# Designing a minibinder for feruloyl esterase

The target is a feruloyl esterase from leotiomyceta.

Target sequence: MRVTSFLSLALLAAKPSLTVAQRLGTPSYEFLYTVNATLGERWPVGDYGQGSRVVIPITGGTFNGPRLSGTINNLGADWGLTDSKGVFFPDTRYNLRTHDGADIFIQTAGPTQPDGRTLLRGIFQTGHPDYEWLNYIVAIGVLQRPTGDHKGKYVLIDMWQVVLPCQGSDCEVRPQSGTVEQPIEPWTMQGA

Starting binder sequence: MSEGGEISPELVRELQRRFASGEDAEEIIRWAYENAKSVLEAVQALFLAYKKALKAAGVPLEQIYAELNASYEAVKAALEELERRR

Co-folded model of the target and the binder:
Amino acid sequence: MRVTSFLSLALLAAKPSLTVAQRLGTPSYEFLYTVNATLGERWPVGDYGQGSRVVIPITGGTFNGPRLSGTINNLGADWGLTDSKGVFFPDTRYNLRTHDGADIFIQTAGPTQPDGRTLLRGIFQTGHPDYEWLNYIVAIGVLQRPTGDHKGKYVLIDMWQVVLPCQGSDCEVRPQSGTVEQPIEPWTMQGA
Amino acid sequence: MSEGGEISPELVRELQRRFASGEDAEEIIRWAYENAKSVLEAVQALFLAYKKALKAAGVPLEQIYAELNASYEAVKAALEELERRR
């Protein structure tokens, strides 16, 4: 025998505003580059009471992608942290030099995943006019470590630009729907 | 380790000249393959030279990067096919 439920009343009261209107679409990704970053000898800071710190020099390497490619400067490190549950969090600062002479500062950080890869957020800074667009993107990295004889010698990172979804009938890059109205900003212009 | 640390400046200059002259794309790719030290150097030099040629022709940077993105996998595949058939 069925028991009377108030769920129908809650659904009626909420039906116009909650479940239909608030999904803004799914972001997509455009490939930036693949990094091969070479690593130096670890500096084990150790367990300081709230986690275990290791500093891993980033000694060089390369990155290669359609819009930018080049080398990694021998000045940078991963100030990595392992938390109390054994999860490793890279936390890096290092420098890219493009083959056409741009200098790009990069920071990455994020948690290692159950399968051993790490998801990173990436932040770029550069004053070079060809690459200033990097200052205004959201970037995600997927980091994979080698096994066997090469363990600890380098990492591979695929970097991706997060791209706004096309929404509604417009299917343009501009944000359209939802509860937020955004002005057009000068730095969103292309072709600097 | 990974290659691609240095690109011959002479390679990039010649490729840029070929793009600017309107040489057939397949011939530019083949020439890059024959004159680069590796497929990776060929890819890097082609894309750097392509960017430089489009920029010199006054193509807006946004359009340049869209073209580089759109052609990347096809050019890599063409170079790998040349390597396989050499």
């Amino acid at each position: 025998m069925r028991v009377t439920s108030f769920l129908s009343l809650a659904l009626l009261a909420a039906k116009p505003s909650l479940t239909v209107a608030q999904r803004l679409g799914t972001p997509s990704y455009e490939f930036l580059y693949t990094v091969n970053a070479t690593l130096g000898e670890r500096w084990p800071v150790g367990d300081y009471g709230q986690g275990s710190r290791v500093v891993i020099p980033i000694t060089g390497g390369t990155f290669n992608g359609p819009r930018l490619s080049g080398t990694i400067n021998n000045l940078g490190a991963d100030w990595g942290l392992t938390d109390s549950k054994g999860v490793f969090f890279p936390d890096t600062r290092y420098n890219l030099r493009t083959h056409d002479g741009a200098d790009i500062f990069i920071q990455t950080a994020g948690p290692t995943q159950p399968d051993g890869r790490t998801l990173l957020r990436g932040i770029f800074q550069t004053g070079h006019p060809d690459y200033e667009w990097l200052n205004y993107i959201v970037a995600i990295g997927v980091l994979q470590r080698p096994t066997g004889d090469h363990k600890g010698k380098y990492v591979l990172i695929d970097m991706w630009q997060v791209v706004l979804p096309c929404q509604g009938s417009d299917c343009e890059v501009r944000p359209q729907s939802g509860t937020v109205e955004q002005p057009i900003e000068p730095w969103t212009m292309q072709g600097a | 380790m990974s290659e691609g640390g240095e690109i011959s400046p002479e390679l990039v200059r010649e490729l840029q000249r070929r793009f600017a002259s309107g040489e057939d794309a397949e011939e530019i790719i083949r020439w890059a393959y024959e004159n680069a030290k590796s497929v990776l150097e060929a890819v890097q030099a082609l894309f750097l030279a392509y960017k430089k040629a489009l920029k010199a022709a006054g193509v807006p940077l946004e359009q340049i990067y869209a073209e580089l993105n759109a052609s990347y996998e096809a050019v890599k595949a063409a170079l790998e096919e040349l390597e396989r058939r050499r």

All structures and effects of sequence changes described here are computed predictions, not measurements.

## The target's loops around Arg67 and His99

Trial 1 makes the binder changes Phe19Trp/Tyr65Met/Lys76Met. The predicted interface is better than that of the starting design, and the changes are kept. Phe19, in helix 1, had no stable contact, whereas the larger tryptophan reaches target Trp187, a plausible source of the gain. In helix 4, Met65 gives up tyrosine's hydrogen bond to the backbone of target Asp130 but packs against target Arg67, Tyr131 and Trp133. Position 76 makes no lasting contact either way. The binder also shifts, which makes credit hard to assign.

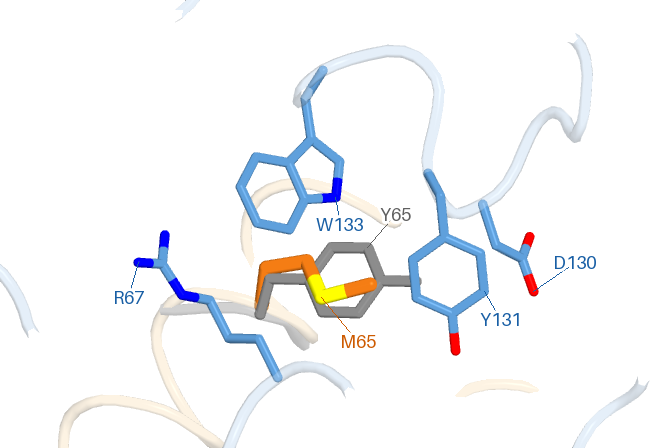
Tyr65Met near target Arg67, Asp130, Tyr131 and Trp133, with the old binder overlaid on the new pose (old side chain gray, new orange, target blue). Here and below, any dashes link polar atoms that lie close in one sampled model; the text counts only contacts that most of the models share.

Trial 2 introduces Gln44Met/Met65Tyr. Here the pair raises predicted binding and is carried forward. In helix 3, Gln44 hydrogen-bonded to target His99. Methionine instead lies across target Asn64, Ser69 and His99, suggesting that this patch suits a flexible nonpolar chain. The restored Tyr65 regains its hydrogen bond, and the pose moves again, so neither change can claim the gain alone.

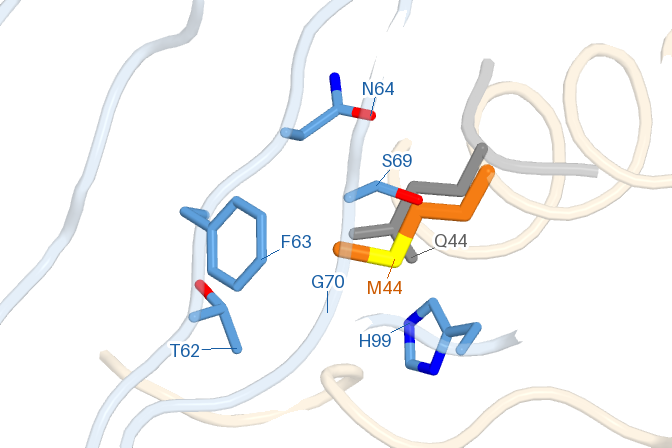
Gln44Met near target Asn64, Ser69 and His99.

Trial 3, Gly4Thr/Tyr50Val/Asn69Asp/Met76Lys, is predicted to enhance affinity and becomes the best design so far. In helix 4, Asp69 turns a hydrogen bond with target Arg67 into a salt bridge, although it sits near the like-charged target Glu30. In helix 3, Tyr50 only grazed target Met189, while the compact valine packs against target Trp187. Thr4 brushes target Thr62, and Lys76 has no stable partner. The backbone at binder residues 19 and 23 also gains hydrogen bonds to target Gln190. Both the charge pair and a closer fit to the target's C-terminal tail may contribute.

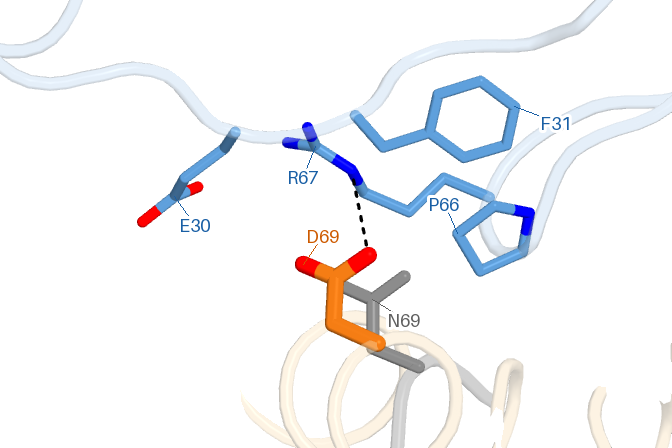
Asn69Asp near target Glu30 and Arg67.

## The target's C-terminal tail and nearby contacts

Trial 4 tests Arg18Glu/Leu54Asn/Gln63Phe. The computed effect on binding is strongly unfavorable, and the changes are dropped. No reliable pose emerges, so only the old contacts offer clues. Leu54, in helix 3, packed against target Met189, a nonpolar pairing that asparagine would probably weaken. Arg18 and Gln63 only skimmed the tail, but the charge reversal or the added ring could also matter.

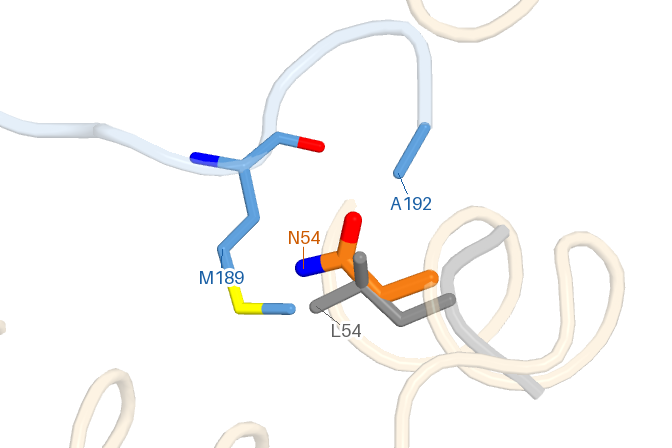
Leu54Asn near target Met189 and Ala192, with the variant overlaid on the earlier pose.

In trial 5, Ile7Leu/Glu26Ser/Leu68Asn gives a predicted interface about equal to that of the best design so far, which is retained. Leu7 packs against target His99 as isoleucine did, and Ser26 loses only a faint contact with target Ile184. In helix 4, Asn68 stays against target Pro66 and adds a hydrogen bond to target Trp187, perhaps compensating for its less hydrophobic side chain.

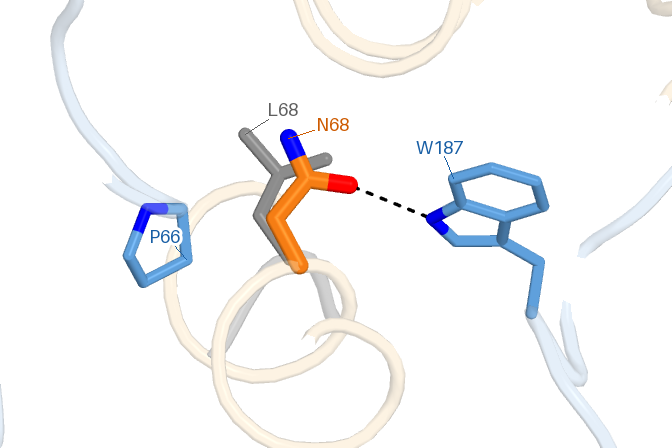
Leu68Asn near target Pro66 and Trp187.

Trial 6 combines Glu3Met/Arg18Trp/Leu48Glu/Glu67Pro. These changes sharply lower predicted binding and are discarded. The model cannot place the variant with confidence, but two hazards stand out. Glu67 packed against the tail and hydrogen-bonded to target Thr188 and Met189, and proline here is likely to distort helix 4. Leu48 rested on target His99 and Asp100, where glutamate would bring two negative charges together. Positions 3 and 18 had only marginal contacts.

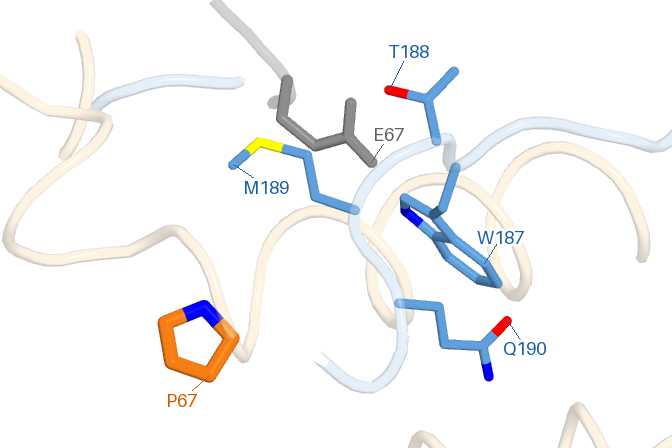
Glu67Pro near target Trp187 to Gln190, with the variant overlaid on the earlier pose.

Trial 7, Thr4Trp/Ala25Phe, is predicted to reduce affinity and is not kept. Trp4 packs against target Thr62, and Phe25, in helix 2, meets the same target residues as alanine, Pro186 and Trp187. However, binder Gly5 loses its backbone hydrogen bond to target His99, while binder Leu68 and Val75 lose packing. The large rings may disturb the fit of other residues.

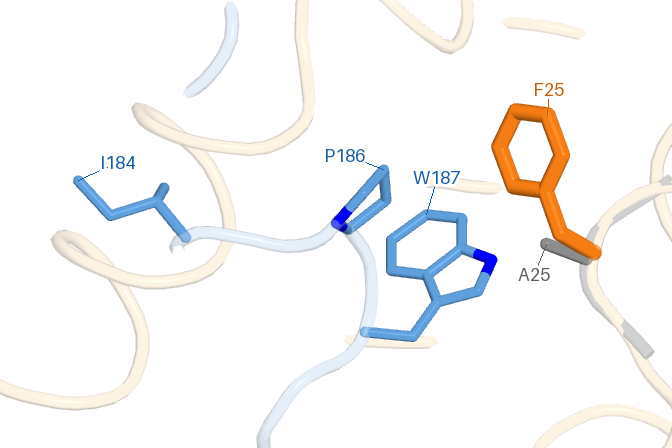
Ala25Phe near target Ile184, Pro186 and Trp187.

For trial 8, Arg18Val/Glu26Gln/Leu48Lys/Glu67Val, the modelled effect on binding is strongly unfavorable, and the set is rejected. Val67 holds none of glutamate's contacts with the tail, and positions 18 and 26 lose their light ones. Lys48 hydrogen-bonds to the backbone of target His99 but no longer packs against target Asp100. Binder residues 19 and 23 also release target Gln190, suggesting a general loosening of the tail.

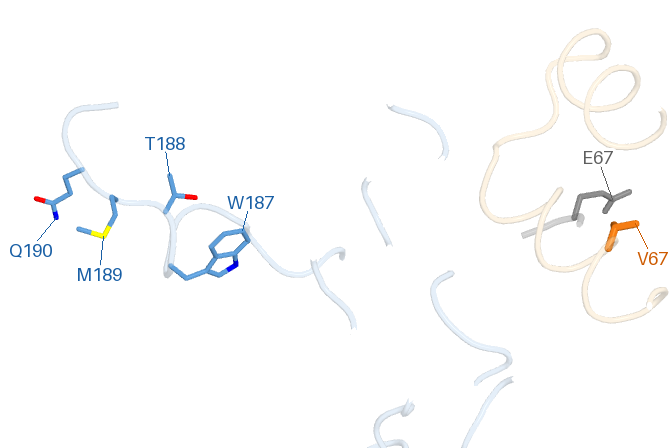
Glu67Val near target Trp187 to Gln190.

Trial 9 makes Glu26Ile/Asp69His. The predicted interface is worse than that of the best design so far, so both are dropped. His69 packs against target Glu30 and Pro66 but forfeits the salt bridge to target Arg67. Ile26 finds no stable partner. Since serine at 26 appeared tolerable, the missing charge pair is the likelier cause.

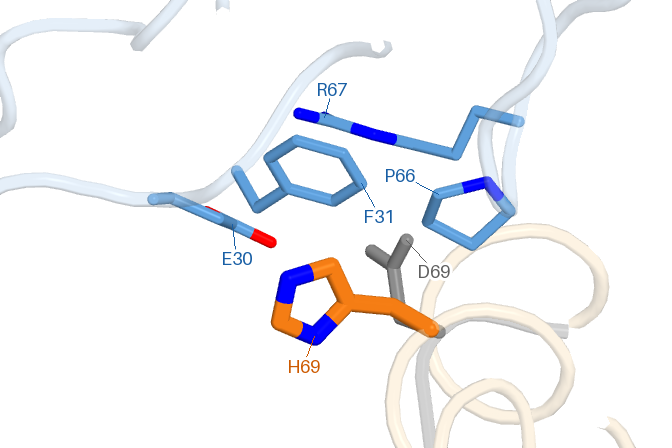
Asp69His near target Glu30, Pro66 and Arg67.

In trial 10, Glu3Ala/Thr4Glu/Glu26Arg/Glu67Val keeps predicted binding roughly steady and is not adopted. Positions 3, 4 and 26 have little contact before or after. Val67 lacks glutamate's hydrogen bonds but this time packs against target Met189. Those bonds therefore seem dispensable in some settings, and valine alone is unlikely to explain trial 8. Suspicion there moves toward positions 18 and 48.

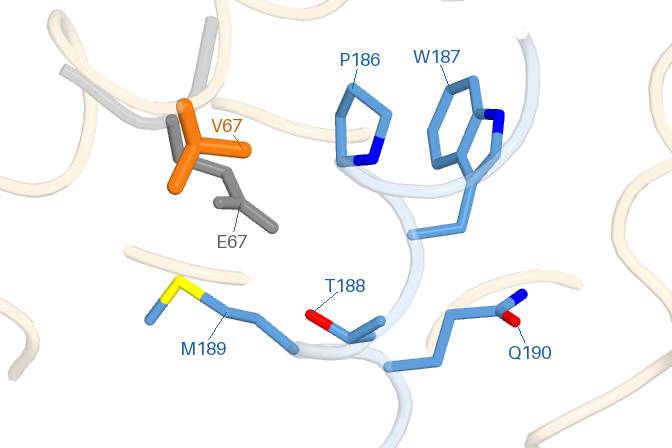
Glu67Val near target Pro186 to Gln190.

## The binding face of helix 4

Trial 11, Gln63Met/Ser71Arg/Tyr72Phe/Val75Tyr, is predicted to weaken affinity and is set aside. Ser71 and Val75 fitted against target Pro186 and Trp187. Their larger replacements lose these contacts, probably for lack of room, and Arg71 merely grazes target Pro183 and Ile184. Phe72 still packs against target Phe31, Gly65 and Pro66, but has no hydroxyl to bond with target Asn64. Met63 makes no stable contact, and the pose shifts, with binder Trp19 losing its hold on the tail.

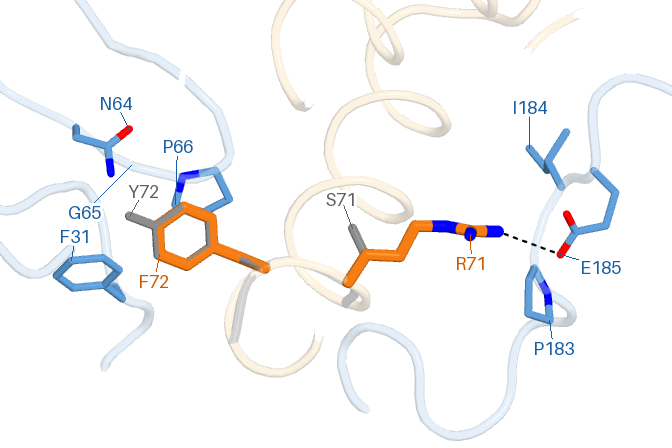
Tyr72Phe and Ser71Arg near target Phe31, Asn64, Pro66, Pro183 and Ile184, with the old binder overlaid on the new pose.

Trial 12 applies Gly5Leu/Tyr65Ala/Glu67Asp/Tyr72Ser. The computed effect on binding is strongly unfavorable, and none is retained. No dependable pose is found. Removing both tyrosine rings presumably strips much of the packing from helix 4, along with their hydrogen bonds. The shorter Asp67 may also fall short of the tail, and Leu5 may disturb the loop that bonds to target His99.

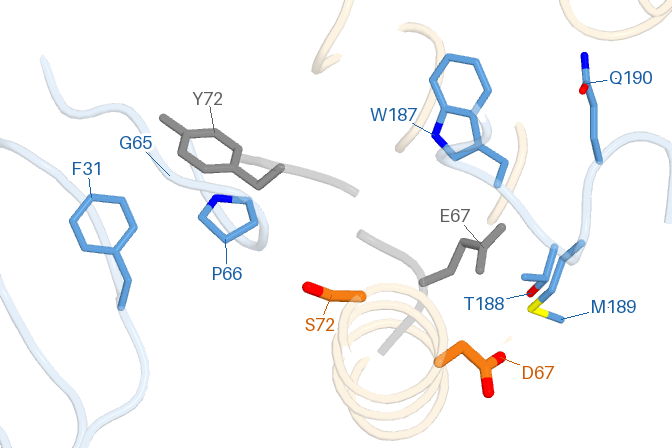
Glu67Asp and Tyr72Ser near target Phe31, Pro66 and Trp187 to Gln190, with the variant overlaid on the earlier pose.

In trial 13, Val59Leu/Glu67Gln/Leu68Met yields a poorer predicted interface than the best design so far, which stays in place. Leu59, in the loop before helix 4, loses valine's contact with target Met189. Gln67 only brushes the tail, while Met68 keeps the contact with target Pro66. Unlike in trial 10, neither 59 nor 67 is seen packing against target Met189, which may explain the decline.

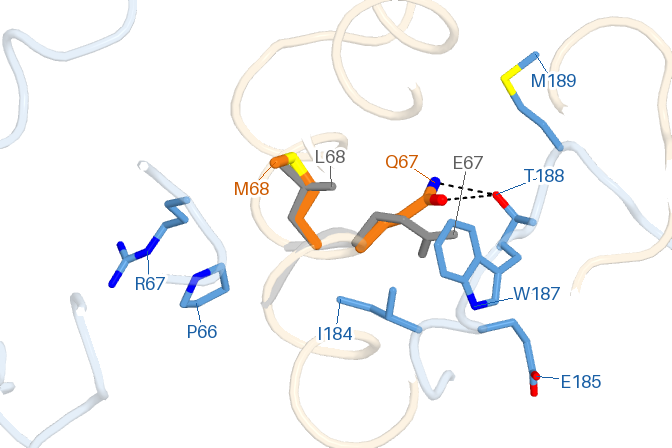
Glu67Gln and Leu68Met near target Pro66 and the tail around Thr188.

## Helix 3 and target Asn64

Trial 14 tests Met44Gln/Phe47Tyr/Leu68Phe. Here predicted binding falls steeply, and the changes are discarded. Gln44 hydrogen-bonds to target Asn64 and His99 but loses methionine's packing against target Asn64 and Ser69. Tyr47 makes only glancing contacts, and Phe68 remains on target Pro66. Binder Leu46 and Ser71 lose their contacts with target Trp187, perhaps through crowding. The result agrees with trial 2 in favoring methionine, without isolating it.

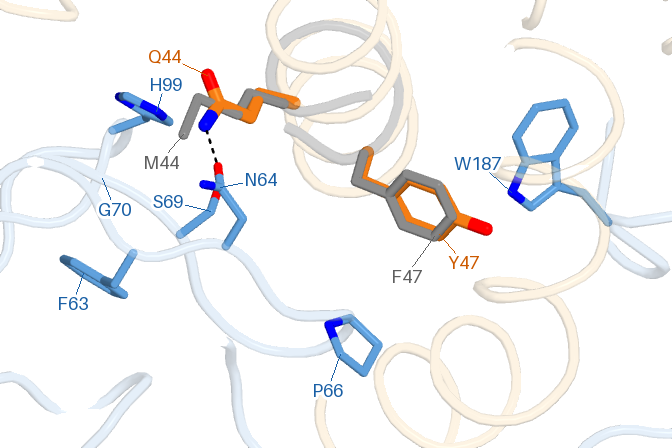
Met44Gln and Phe47Tyr near target Asn64, Pro66, Ser69, His99 and Trp187.

Trial 15, Glu26Trp/Leu40Tyr/Ala78Val, is predicted to lower affinity and is not carried forward. Tyr40 keeps leucine's contact with target Asn64 and adds a hydrogen bond to target Thr62. Trp26 reaches target Pro186, while Val78 loses a faint contact with target Ile184. The new contacts may come at the expense of established ones, since binder Tyr72 loses its bond to target Asn64 and binder Val75 leaves target Pro186.

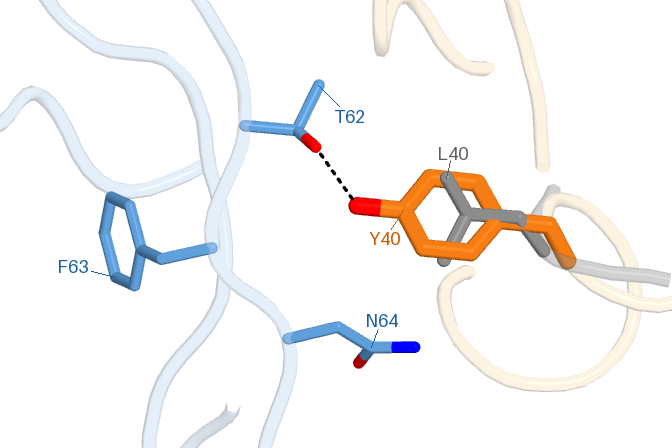
Leu40Tyr near target Thr62, Phe63 and Asn64.

For trial 16, Glu3Arg/Val43Ile/Tyr72Phe, the modelled effect on binding is unfavorable, and the changes are dropped. Arg3 loses a marginal contact with target Thr62, and Ile43 skims target Asn64 as valine did. Phe72 again keeps the ring contacts without the hydrogen bond to target Asn64. The hydroxyl is the most plausible missing piece, although some tail contacts also disappear.

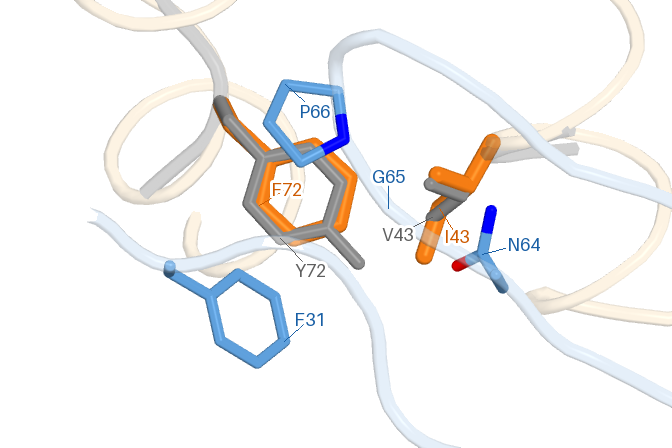
Tyr72Phe and Val43Ile near target Phe31, Asn64, Gly65 and Pro66.

## What the target wants

The best design overall comes from trial 3 and differs from the start by Gly4Thr/Phe19Trp/Gln44Met/Tyr50Val/Asn69Asp. Its interface is confidently modelled, and its predicted binding is far better than that of the starting design.

Final binder sequence: MSETGEISPELVRELQRRWASGEDAEEIIRWAYENAKSVLEAVMALFLAVKKALKAAGVPLEQIYAELDASYEAVKAALEELERRR

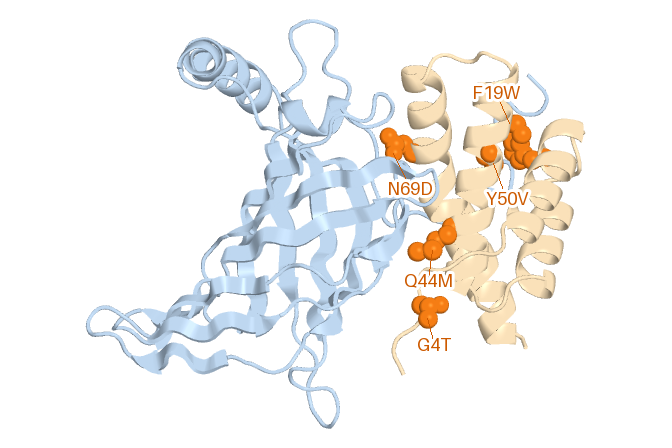
The final complex, with the target pale blue, the binder pale orange and side chains that differ from the start as orange spheres.

On the target's loops, the predictions favor binder tyrosines at 65 and 72 for ring packing and hydrogen bonds, methionine at 44 and leucine at 48 beside target His99, and aspartate at 69 opposite target Arg67. Binder Lys51 and Lys55 form salt bridges with the target's Asp100/Asp130 patch, though they are never varied.

Along the target's tail, from Pro186 to Gln190, the predictions favor a mostly nonpolar binder surface made of Trp19, Val50, Leu54 and Val59, with small residues at 25, 71 and 75. Binder Glu67 adds hydrogen bonds, although valine can serve there.

Because changes come in groups, the cautions are inferences. The predictions argue against bulk at those small positions, charge at 48, proline within helix 4 and loss of the Tyr72 hydroxyl. Every variant replacing binder Arg18 also fares much worse, which its slight contact does not explain.